Reading a Binder Against RuvC, One Change at a Time

The target is the crossover junction endodeoxyribonuclease RuvC from Actinomycetota, met here by a 63-residue minibinder.

Target sequence: MTRILGVDPGLTRCGVGVIDLGRSRKTTLVFVDVIQSPKTAELDARIGSIGDNLEKVIAKFKPDVIAIERVFSQQNLSSVMGTAQVAGVAIFLAHKYKIPMAMHTPTEVKAAVTGSGRAGKAQVGAMVAKLLGLDEVPKPADAADALAIAICQGYRGSNSSTSYTKAQQKWHSAVKSARGKSNR
Starting binder, the first baseline: QPGLPDVDELPDDLEEFRRQWRAWRRARAAETGEPIDPDPPDETARSFYRAMRSALRRRRAEQ

This is the structural model for those sequences.
Amino acid sequence: MTRILGVDPGLTRCGVGVIDLGRSRKTTLVFVDVIQSPKTAELDARIGSIGDNLEKVIAKFKPDVIAIERVFSQQNLSSVMGTAQVAGVAIFLAHKYKIPMAMHTPTEVKAAVTGSGRAGKAQVGAMVAKLLGLDEVPKPADAADALAIAICQGYRGSNSSTSYTKAQQKWHSAVKSARGKSNR
Amino acid sequence: QPGLPDVDELPDDLEEFRRQWRAWRRARAAETGEPIDPDPPDETARSFYRAMRSALRRRRAEQ
């Protein structure tokens, strides 16, 4: 069984989803959250709060892999910068705790969850609910997006990987060997 | 880690879940000294509770 933390980075809203990937690629929900920081707070307070919250999630759930949505688009400079800042925090924490990480584009996530890289938000949310066996789509959309990112990692990591996943698979094998020595 | 509900520790009702979630966020804000609102909106808390309830129900059906 593989535990996956999905992160939908954002300074105002940072989506967090934890799933377990079992046999036959069965995905089960473990945890969902949206970490918020008010636009009126100072940047260091916002980043610090998000980082502390992400760290508490990592410490509690001990994921085997952290999946992060790749920063993409130049639609809004201030929004892109906030997204990149939070993505950087997630990357730092993955390194700090020696957890393999992968990054996925929005198109990759949509394709993995729905079969179409051009799927709309409603289609993605509906499939997330179906794959996790939920009665309804999680809200807000950032929560569903974080779960979609986690599912994407679960599906792509189980058969074949991006270039990040190959390097992470090698790192993961080394970590398992070290854990074996610690458990003697 | 204190007071962060998950599927394995999910309370039996939404009001208890909201209390635990609020307590956790307030404790976190007090620990860091940050002026960040610790409470989730009621609709968000309900959605997360329902999602985790569904997942718990599915897990029990498979036991």
């Amino acid at each position: 069984m593989t535990r996956i933390l999905g992160v939908d980075p954002g300074l105002t809203r940072c989506g967090v989803g934890v799933i377990d990937l079992g046999r036959s690629r069965k995905t089960t929900l473990v945890f969902v959250d949206v970490i918020q920081s008010p636009k009126t707070a100072e940047l260091d307070a916002r980043i610090g709060s998000i980082g502390d919250n992400l760290e508490k999630v990592i410490a509690k759930f001990k994921p085997d892999v952290i999946a992060i949505e790749r920063v993409f688009s130049q639609q809004n400079l201030s929004s892109v910068m906030g997204t990149a800042q939070v993505a950087g925090v997630a990357i730092f924490l993955a390194h700090k705790y020696k957890i393999p990480m992968a990054m996925h584009t929005p198109t990759e996530v949509k394709a993995a969850v729905t079969g179409s890289g051009r799927a709309g938000k409603a289609q993605v949310g509906a499939m997330v609910a179906k794959l996790l066996g939920l009665d309804e789509v999680p809200k807000p959309a950032d929560a569903a997006d974080a779960l979609a990112i986690a599912i994407c990692q679960g599906y792509r990591g189980s058969n074949s990987s991006t270039s990040y996943t190959k390097a992470q698979q090698k790192w993961h094998s080394a970590v398992k060997s070290a854990r074996g020595k610690s458990n003697r | 880690q204190p007071g962060l509900p998950d599927v394995d520790e999910l309370p039996d009702d939404l009001e208890e879940f909201r209390r635990q979630w609020r307590a956790w966020r307030r404790a976190r804000a007090a620990e860091t000294g940050e002026p960040i609102d610790p409470d989730p909106p009621d609709e968000t808390a309900r959605s997360f509770y329902r999602a985790m309830r569904s997942a718990l129900r599915r897990r029990r059906a498979e036991q």

All structures here are modelled, and each binding change reflects how a structure prediction model scores the variant's interface; nothing was measured.

1. What happens when four contact residues change together, as p.Asp6Leu/p.Glu31His/p.Ala55Val/p.Arg58Gln? In the binder's first loop, Asp6 packs on the target's Phe61. In helix 1, Glu31 forms a salt bridge with the target's Lys56. In helix 2, Ala55 packs on Leu29, while Arg58 hydrogen-bonds to the backbone of Thr27, Leu131 and Leu132, despite sitting near the like-charged Lys26. The variant is predicted to bind worse, so the baseline stays. Its modelled pose is too uncertain to read new contacts from. Two charged partners are gone, and glutamine is shorter than arginine, which may matter, but the four changes can't be separated.

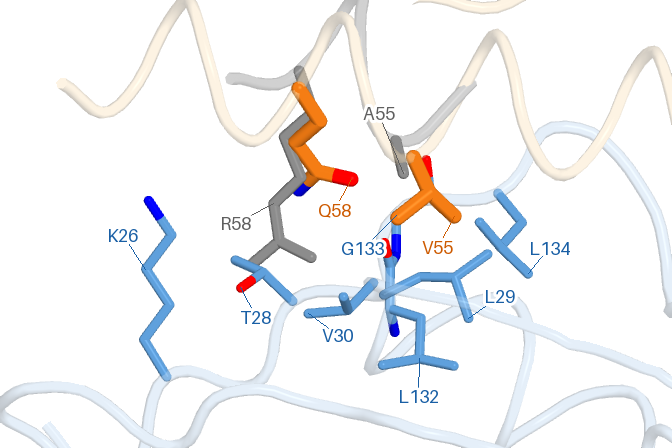
p.Arg58Gln and p.Ala55Val, laid onto the earlier design's pose, near the target's Lys26, Leu29, Leu132 and Leu134; old side chains are gray, new ones orange and target residues blue. Here and below, any dashes link polar atoms that lie close in one sampled model; only those that persist from model to model count as bonds in the text.

2. Could a larger side chain do more in the middle of helix 2? Met52 only grazes the target's Leu29, Val30, Phe31 and Val32, and the change is p.Met52Phe. This variant scores far above the baseline and replaces it. Phe52 now packs firmly on Leu29, Phe31 and Val32, although the binder's Val7 loses its backbone hydrogen bond with Val30. A flat aromatic ring probably suits this greasy strand better than methionine does, and as the only change it earns the credit.

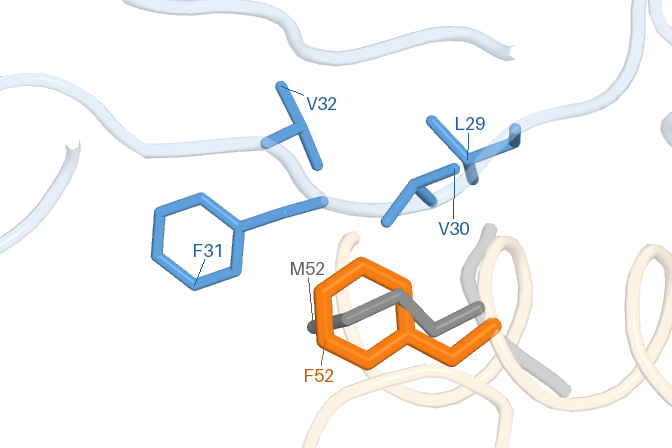
p.Met52Phe beside the target's Leu29, Val30, Phe31 and Val32.

3. Does a residue matter if it touches nothing? Arg26, in helix 1, has no steady contact with the target, and p.Arg26Glu reverses its charge. The predicted effect is negative, and the baseline is unchanged. Glu26 has no steady target contact either, so the contacts don't explain the result. The change still counts against the design, a reminder that a position away from the interface isn't automatically free to vary.

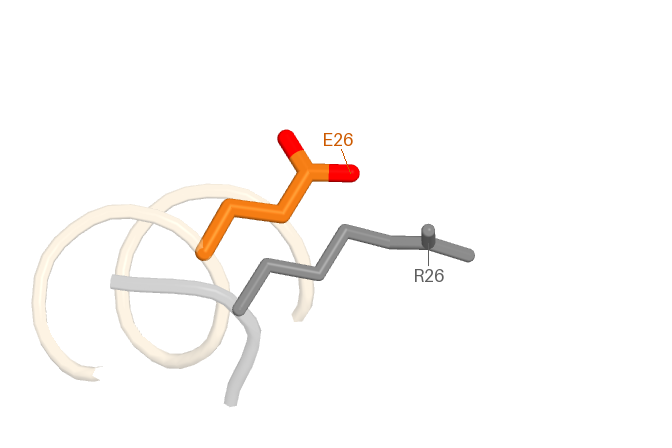
p.Arg26Glu in helix 1, with no target residue close enough to be drawn.

4. Can one aromatic residue stand in for another? Trp21, in helix 1, packs on the target's Asp33, and the change is p.Trp21Tyr. The variant is predicted to bind about as well as the baseline, which is kept. Tyr21 hydrogen-bonds to Asp33 instead of packing on it. Elsewhere, the binder's Leu4 gains packing on Phe61 and Ser54 a hydrogen bond to the backbone of Asp135, while Ile36 loses its packing on the target's Pro38 and Ser49. Tyrosine's polar hydroxyl probably offsets its smaller size beside an acidic residue.

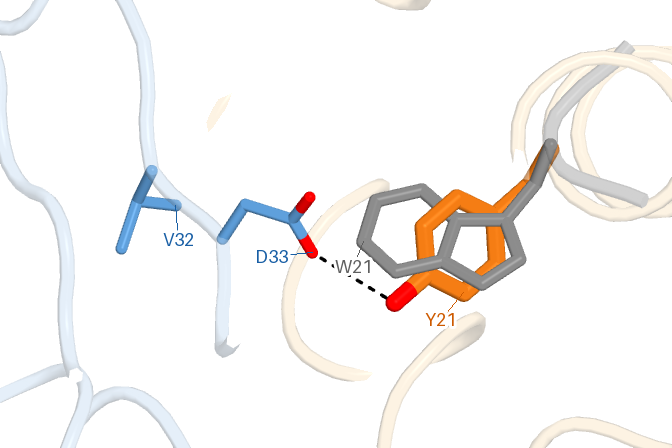
p.Trp21Tyr near the target's Val32 and Asp33.

5. What if a loop proline, a helix 1 tryptophan and a linker isoleucine all change, as p.Pro5Ile/p.Trp24Lys/p.Ile36Phe? Pro5 has no steady target contact, Trp24 packs on the target's Lys56, and Ile36 packs on Pro38, Ala45 and Ser49. The predicted effect is close to nil, and the baseline remains. Lys24 forms a salt bridge with Asp33, as opposite charges allow, but Phe36 finds no steady partner and Ile5 only brushes Phe31. Leu4 picks up contacts with Lys56 and Lys60 as Trp21 and Arg28 lose theirs with Asp33 and Lys56. Gains and losses may simply cancel.

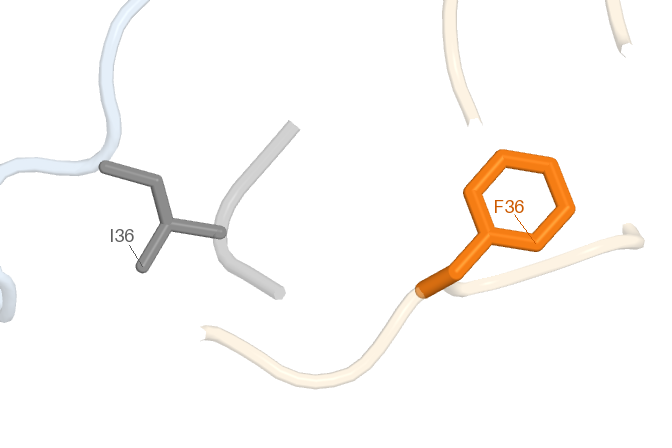
p.Ile36Phe, with the old binder laid onto the new pose and no target residue close enough to be drawn.

6. How much rests on the greasy face of helix 2? In p.Glu31Leu/p.Phe48Lys/p.Phe52Met, Glu31 gives up its salt bridge with the target's Lys56. Phe48 packs on Val32, Asp33, Pro140 and Ala143, and Phe52, on Leu29, Phe31 and Val32, returns to the starting methionine. This is a far poorer predicted binder, and the baseline holds. No reliable pose shows where the new side chains go. Putting a charged lysine among largely nonpolar neighbors is a likely cost, but the reversal at 52 and the lost acid at 31 could each contribute.

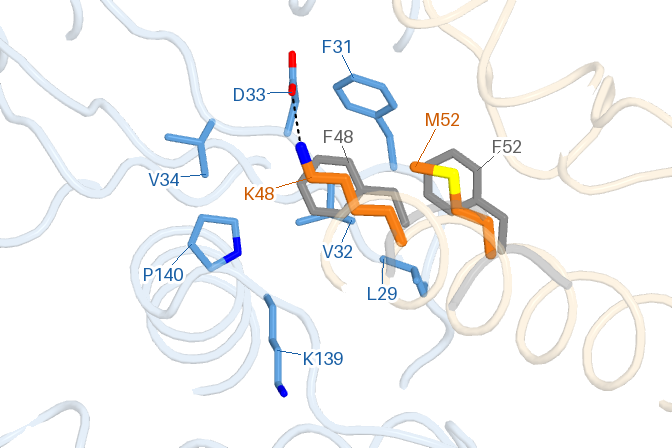
p.Phe48Lys and p.Phe52Met near the target's Leu29, Phe31, Val32, Asp33 and Pro140.

7. Can four conservative swaps add up? The variant is p.Leu4Phe/p.Asp12Glu/p.Trp21Tyr/p.Thr32Ser. Leu4 packs on the target's Phe31, Trp21 on Asp33 and Thr32 on Asp52, while Asp12, in the first loop, has no steady contact. The variant is predicted to bind better and becomes the new baseline. Phe4 keeps Phe31, and Tyr21 both packs on and hydrogen-bonds to Asp33. Ser32 and Glu12 have no steady contact. Trp24 gains a hydrogen bond from its backbone to Lys56, yet Glu31's salt bridge with Lys56 disappears. Since p.Trp21Tyr alone was about even, the gain belongs to the set, and the contacts don't single out a cause.

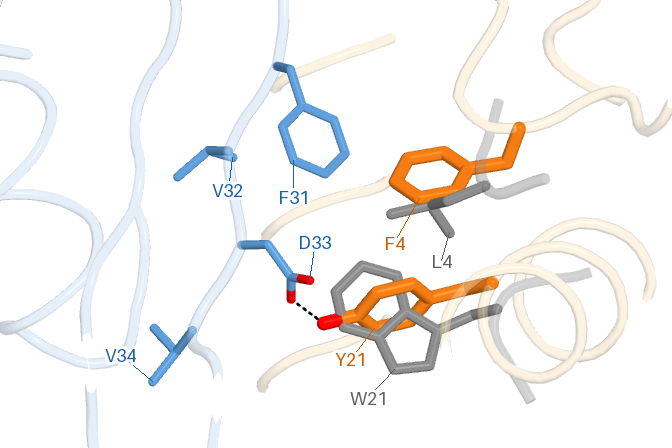
p.Leu4Phe and p.Trp21Tyr near the target's Phe31, Val32, Asp33 and Val34.

8. What do p.Trp24Glu/p.Pro38Ser/p.Ser54Arg do to three separate contacts? Trp24 packs on the target's Phe31, Lys56 and Lys60. The binder's Pro38, at the start of helix 2, packs on the target's Gln36. Ser54 packs on Leu134 and hydrogen-bonds to Asp135. The variant scores far below the baseline, which carries on. Its pose is too uncertain to show replacement contacts. Arginine is much bulkier than serine and may crowd the spot beside Leu134, but the blame can't be divided among the three.

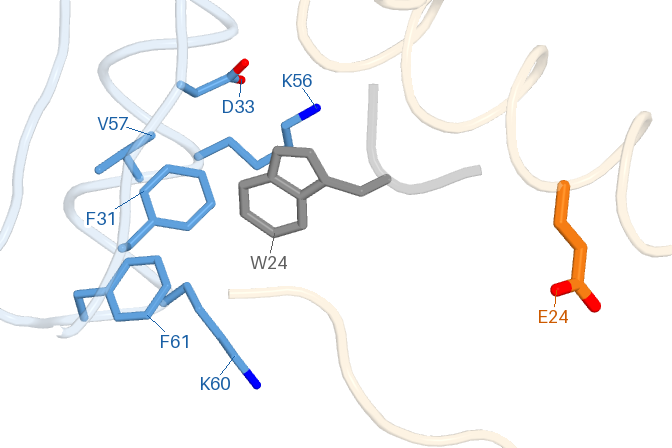
p.Trp24Glu, laid onto the earlier design's pose, near the target's Phe31, Asp33, Lys56 and Lys60.

9. Are the small and acidic residues of helix 2 replaceable? The changes are p.Ile36Val/p.Ser54Met/p.Ala55Glu/p.Glu62Met. Ile36 packs on the target's Pro38, Ala45 and Ser49; Ser54 reaches Leu134 and Asp135; Ala55 packs on Leu29; and Glu62 forms a salt bridge with Lys26. Predicted binding is far worse, so the baseline is retained. No dependable pose is available. The set places a charge beside nonpolar Leu29 and removes one opposite Lys26, either of which could hurt, though neither is tested alone.

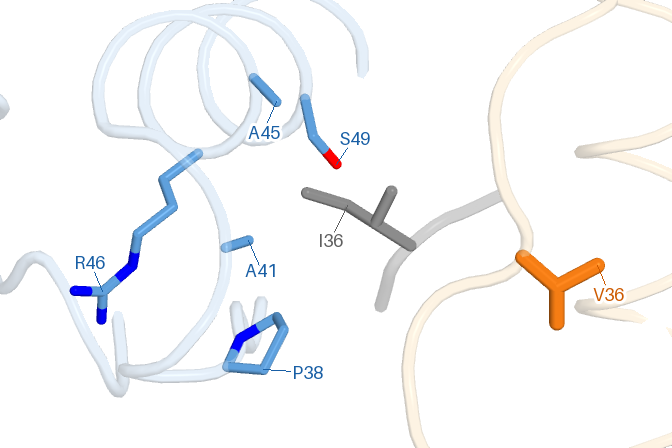
p.Ile36Val near the target's Pro38, Ala41, Ala45, Arg46 and Ser49.

10. What if position 21 goes back to tryptophan while three helix 2 residues change, as p.Tyr21Trp/p.Glu43Ala/p.Phe48Thr/p.Glu62Arg? Tyr21 packs on and hydrogen-bonds to the target's Asp33. Glu43 and Glu62 form salt bridges with Lys139 and Lys26, and Phe48 packs on Val32, Asp33 and Ala143. The result is a far poorer predicted binder, and the baseline is kept. The new contacts can't be read with confidence. One plausible cost is electrostatic: one acid is lost near a lysine, and another is replaced by a base. The smaller threonine at 48 may add to it.

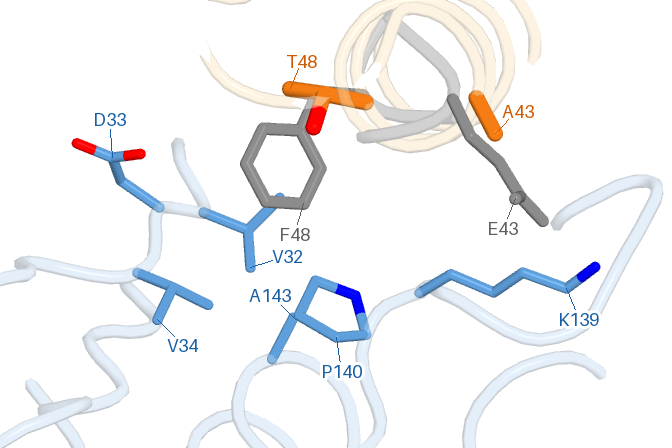
p.Phe48Thr and p.Glu43Ala near the target's Val32, Asp33, Lys139, Pro140 and Ala143.

11. And if only the charge at position 43 is reversed? Glu43, early in helix 2, forms a salt bridge with the target's Lys139, and the change is p.Glu43Arg. The variant is predicted to bind worse, leaving the baseline in place. Arg43 has no steady target contact, most likely because two positive charges repel. Tyr21 also loses Asp33, while Val7 regains its backbone hydrogen bond with Val30 and Phe4's backbone bonds to Lys60. Those gains don't make up the difference.

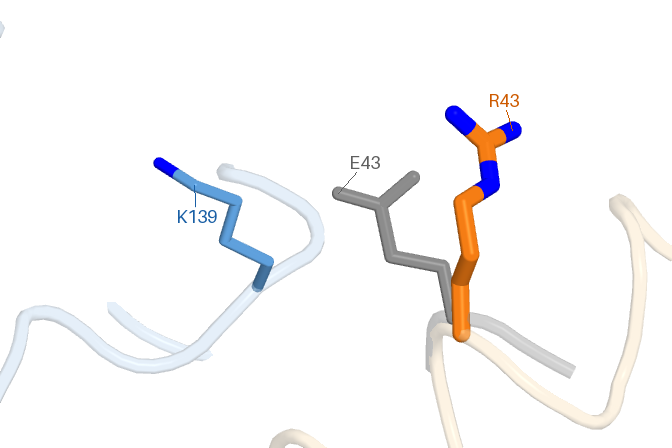
p.Glu43Arg beside the target's Lys139.

12. Is a loop aspartate that faces no partner safe to replace? Asp13 lies just before helix 1 without a steady target contact, and p.Asp13Thr removes its charge. This one scores below the baseline, which doesn't move. Thr13 touches nothing steadily either. Around it, Trp24 trades the target's Lys56 for Asp33, Arg25 gains a hydrogen bond to Gln36, and Tyr21 stops packing on Asp33. These mixed shifts don't explain the drop.

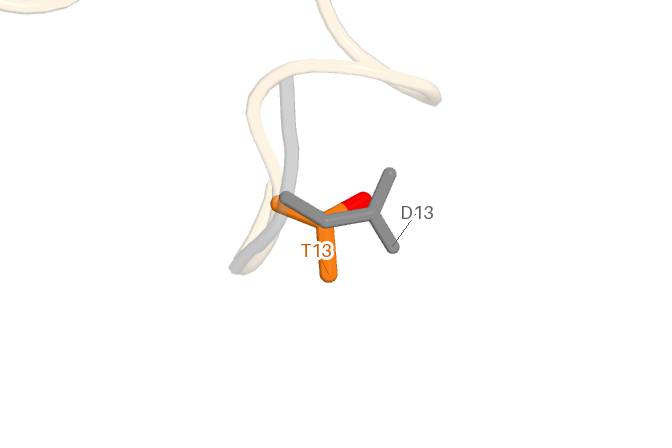
p.Asp13Thr, with no target residue close enough to be drawn.

13. Can the first turns of helix 2 be rewritten, as p.Pro40Glu/p.Pro41Ile/p.Asp42Ala? Of the three old residues, only Pro41 comes near the target, lightly touching Gln36. The predicted effect is positive, and this variant is the new baseline. Glu40 merely skims Gln36, and the other two have no steady contact. The pose shifts, however. Arg28 gains a salt bridge with Asp33 and a hydrogen bond to the backbone of Val34, and Trp24 packs on Asp33, where Tyr21 no longer sits. The opposite charges of Arg28 and Asp33 may account for part of the gain, which the three changes share.

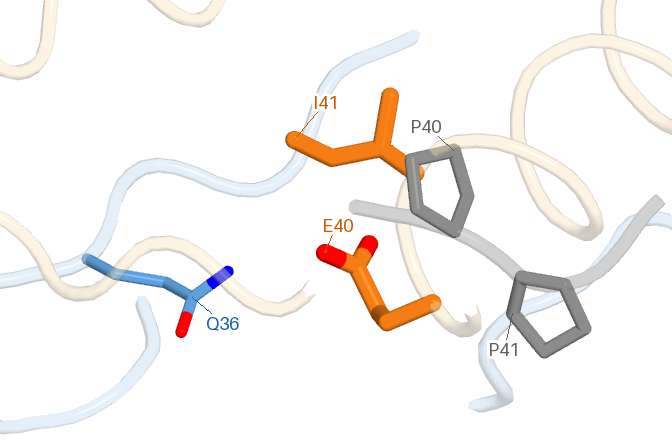
p.Pro40Glu and p.Pro41Ile near the target's Gln36, with the old binder laid onto the new pose.

14. What might a flexible side chain do at position 4? In p.Phe4Met/p.Ile36Phe, Phe4 packs on the target's Phe31, while Ile36 now has no steady contact. The variant is a better predicted binder and takes over as the baseline. Met4 packs on Phe31, Lys56, Val57, Lys60 and Phe61; Phe36 still touches nothing steadily. Asp6 also gains packing on Lys60, and Glu34 a hydrogen bond to the backbone of Gln36. Methionine's long, flexible chain probably helps it reach several neighbors, though p.Ile36Phe may contribute too.

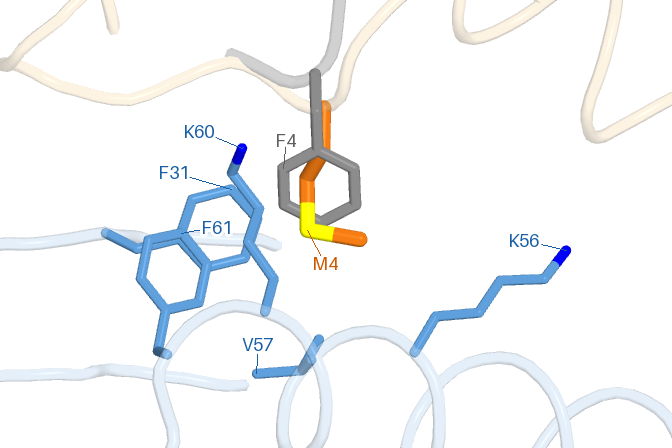
p.Phe4Met near the target's Phe31, Lys56, Val57, Lys60 and Phe61.

15. Would a big side chain fill space better than a small one in helix 2? Ala51 packs on the target's Leu134, and the change is p.Ala51Trp. Despite more contact, the variant is predicted to bind worse, and the baseline survives. Trp51 packs on Val32, Leu134, Pro138, Lys139 and Ala143, but nearby Ser47 loses both its packing on Lys139 and its hydrogen bond to that residue's backbone. Tryptophan's bulk may be crowding out a useful neighbor.

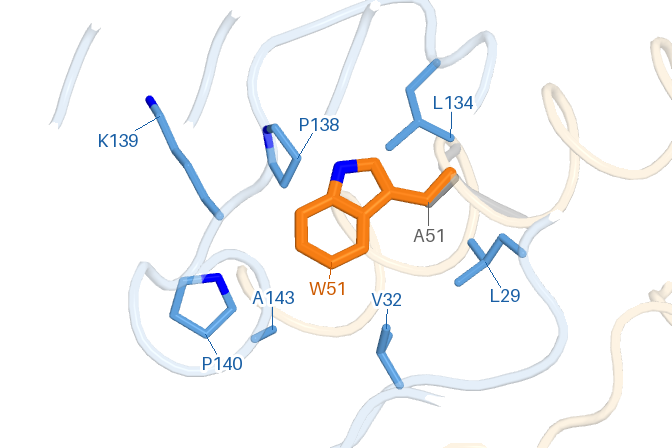
p.Ala51Trp near the target's Val32, Leu134, Pro138, Lys139 and Ala143.

16. Finally, what follows from p.Pro5Gly/p.Arg28Tyr/p.Phe52Gln? Pro5 packs on the target's Phe31. Arg28 packs on Asn53, forms a salt bridge with Asp33 and hydrogen-bonds to the backbone of Val34. Phe52 packs on Leu29, Phe31 and Val32. Predicted binding falls far below the baseline, which stays as it was. Tyr28 packs on Ile35, Gln36, Ser49 and Asn53, but Gly5 and Gln52 make only light contact, and Met4 loses Lys56, Val57 and Lys60. Polar glutamine probably suits the nonpolar patch poorly, though the three changes act together.

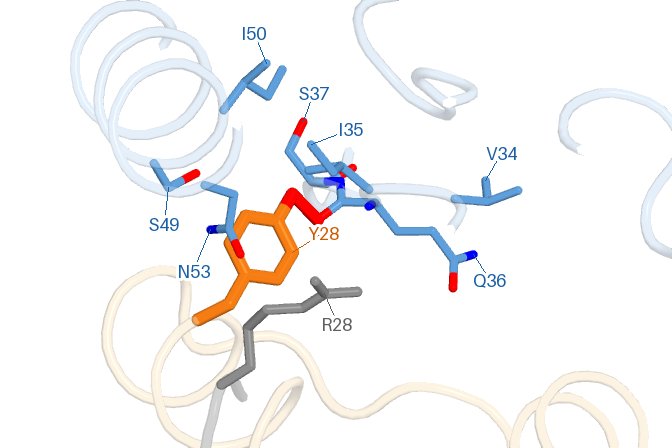
p.Arg28Tyr near the target's Val34, Ile35, Gln36, Ser49 and Asn53.

The best design overall is therefore the variant with Met4 and Phe36, predicted to bind far better than the starting binder.

Final binder: QPGMPDVDELPEDLEEFRRQYRAWRRARAAESGEPFDPDEIAETARSFYRAFRSALRRRRAEQ

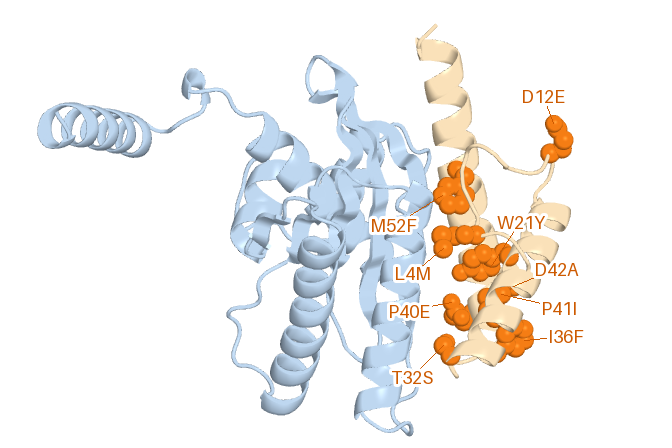
The whole final complex, with the target pale blue, the binder pale orange and the side chains that differ from the start shown as orange spheres.

What does this target want from a binder? The predictions favor a nonpolar core on helix 2. Phe52 against Leu29, Phe31 and Val32 is the clearest lesson, since it was tested alone; Phe48 beside Val32, Pro140 and Ala143 looks similar, though its polar replacements came only in groups. Position 4 favors a nonpolar side chain, with methionine in the final design.

Around that core, charge should complement the target. The predictions favor Arg28 facing Asp33, Glu62 facing Lys26, and Arg58 bonding to the nearby backbone, all on grouped evidence. At 43, a positive charge is disfavored on its own, even though Glu43's salt bridge is not among the final design's confident contacts. Position 21 accepts Trp or Tyr about equally.

Small residues appear to belong at 51, 54 and 55: tryptophan at 51 is worse by itself, while larger residues at the other two appear only in losing groups. It is also best to avoid casual changes at Arg26 and Asp13, where single changes are predicted to hurt for reasons the contacts don't reveal.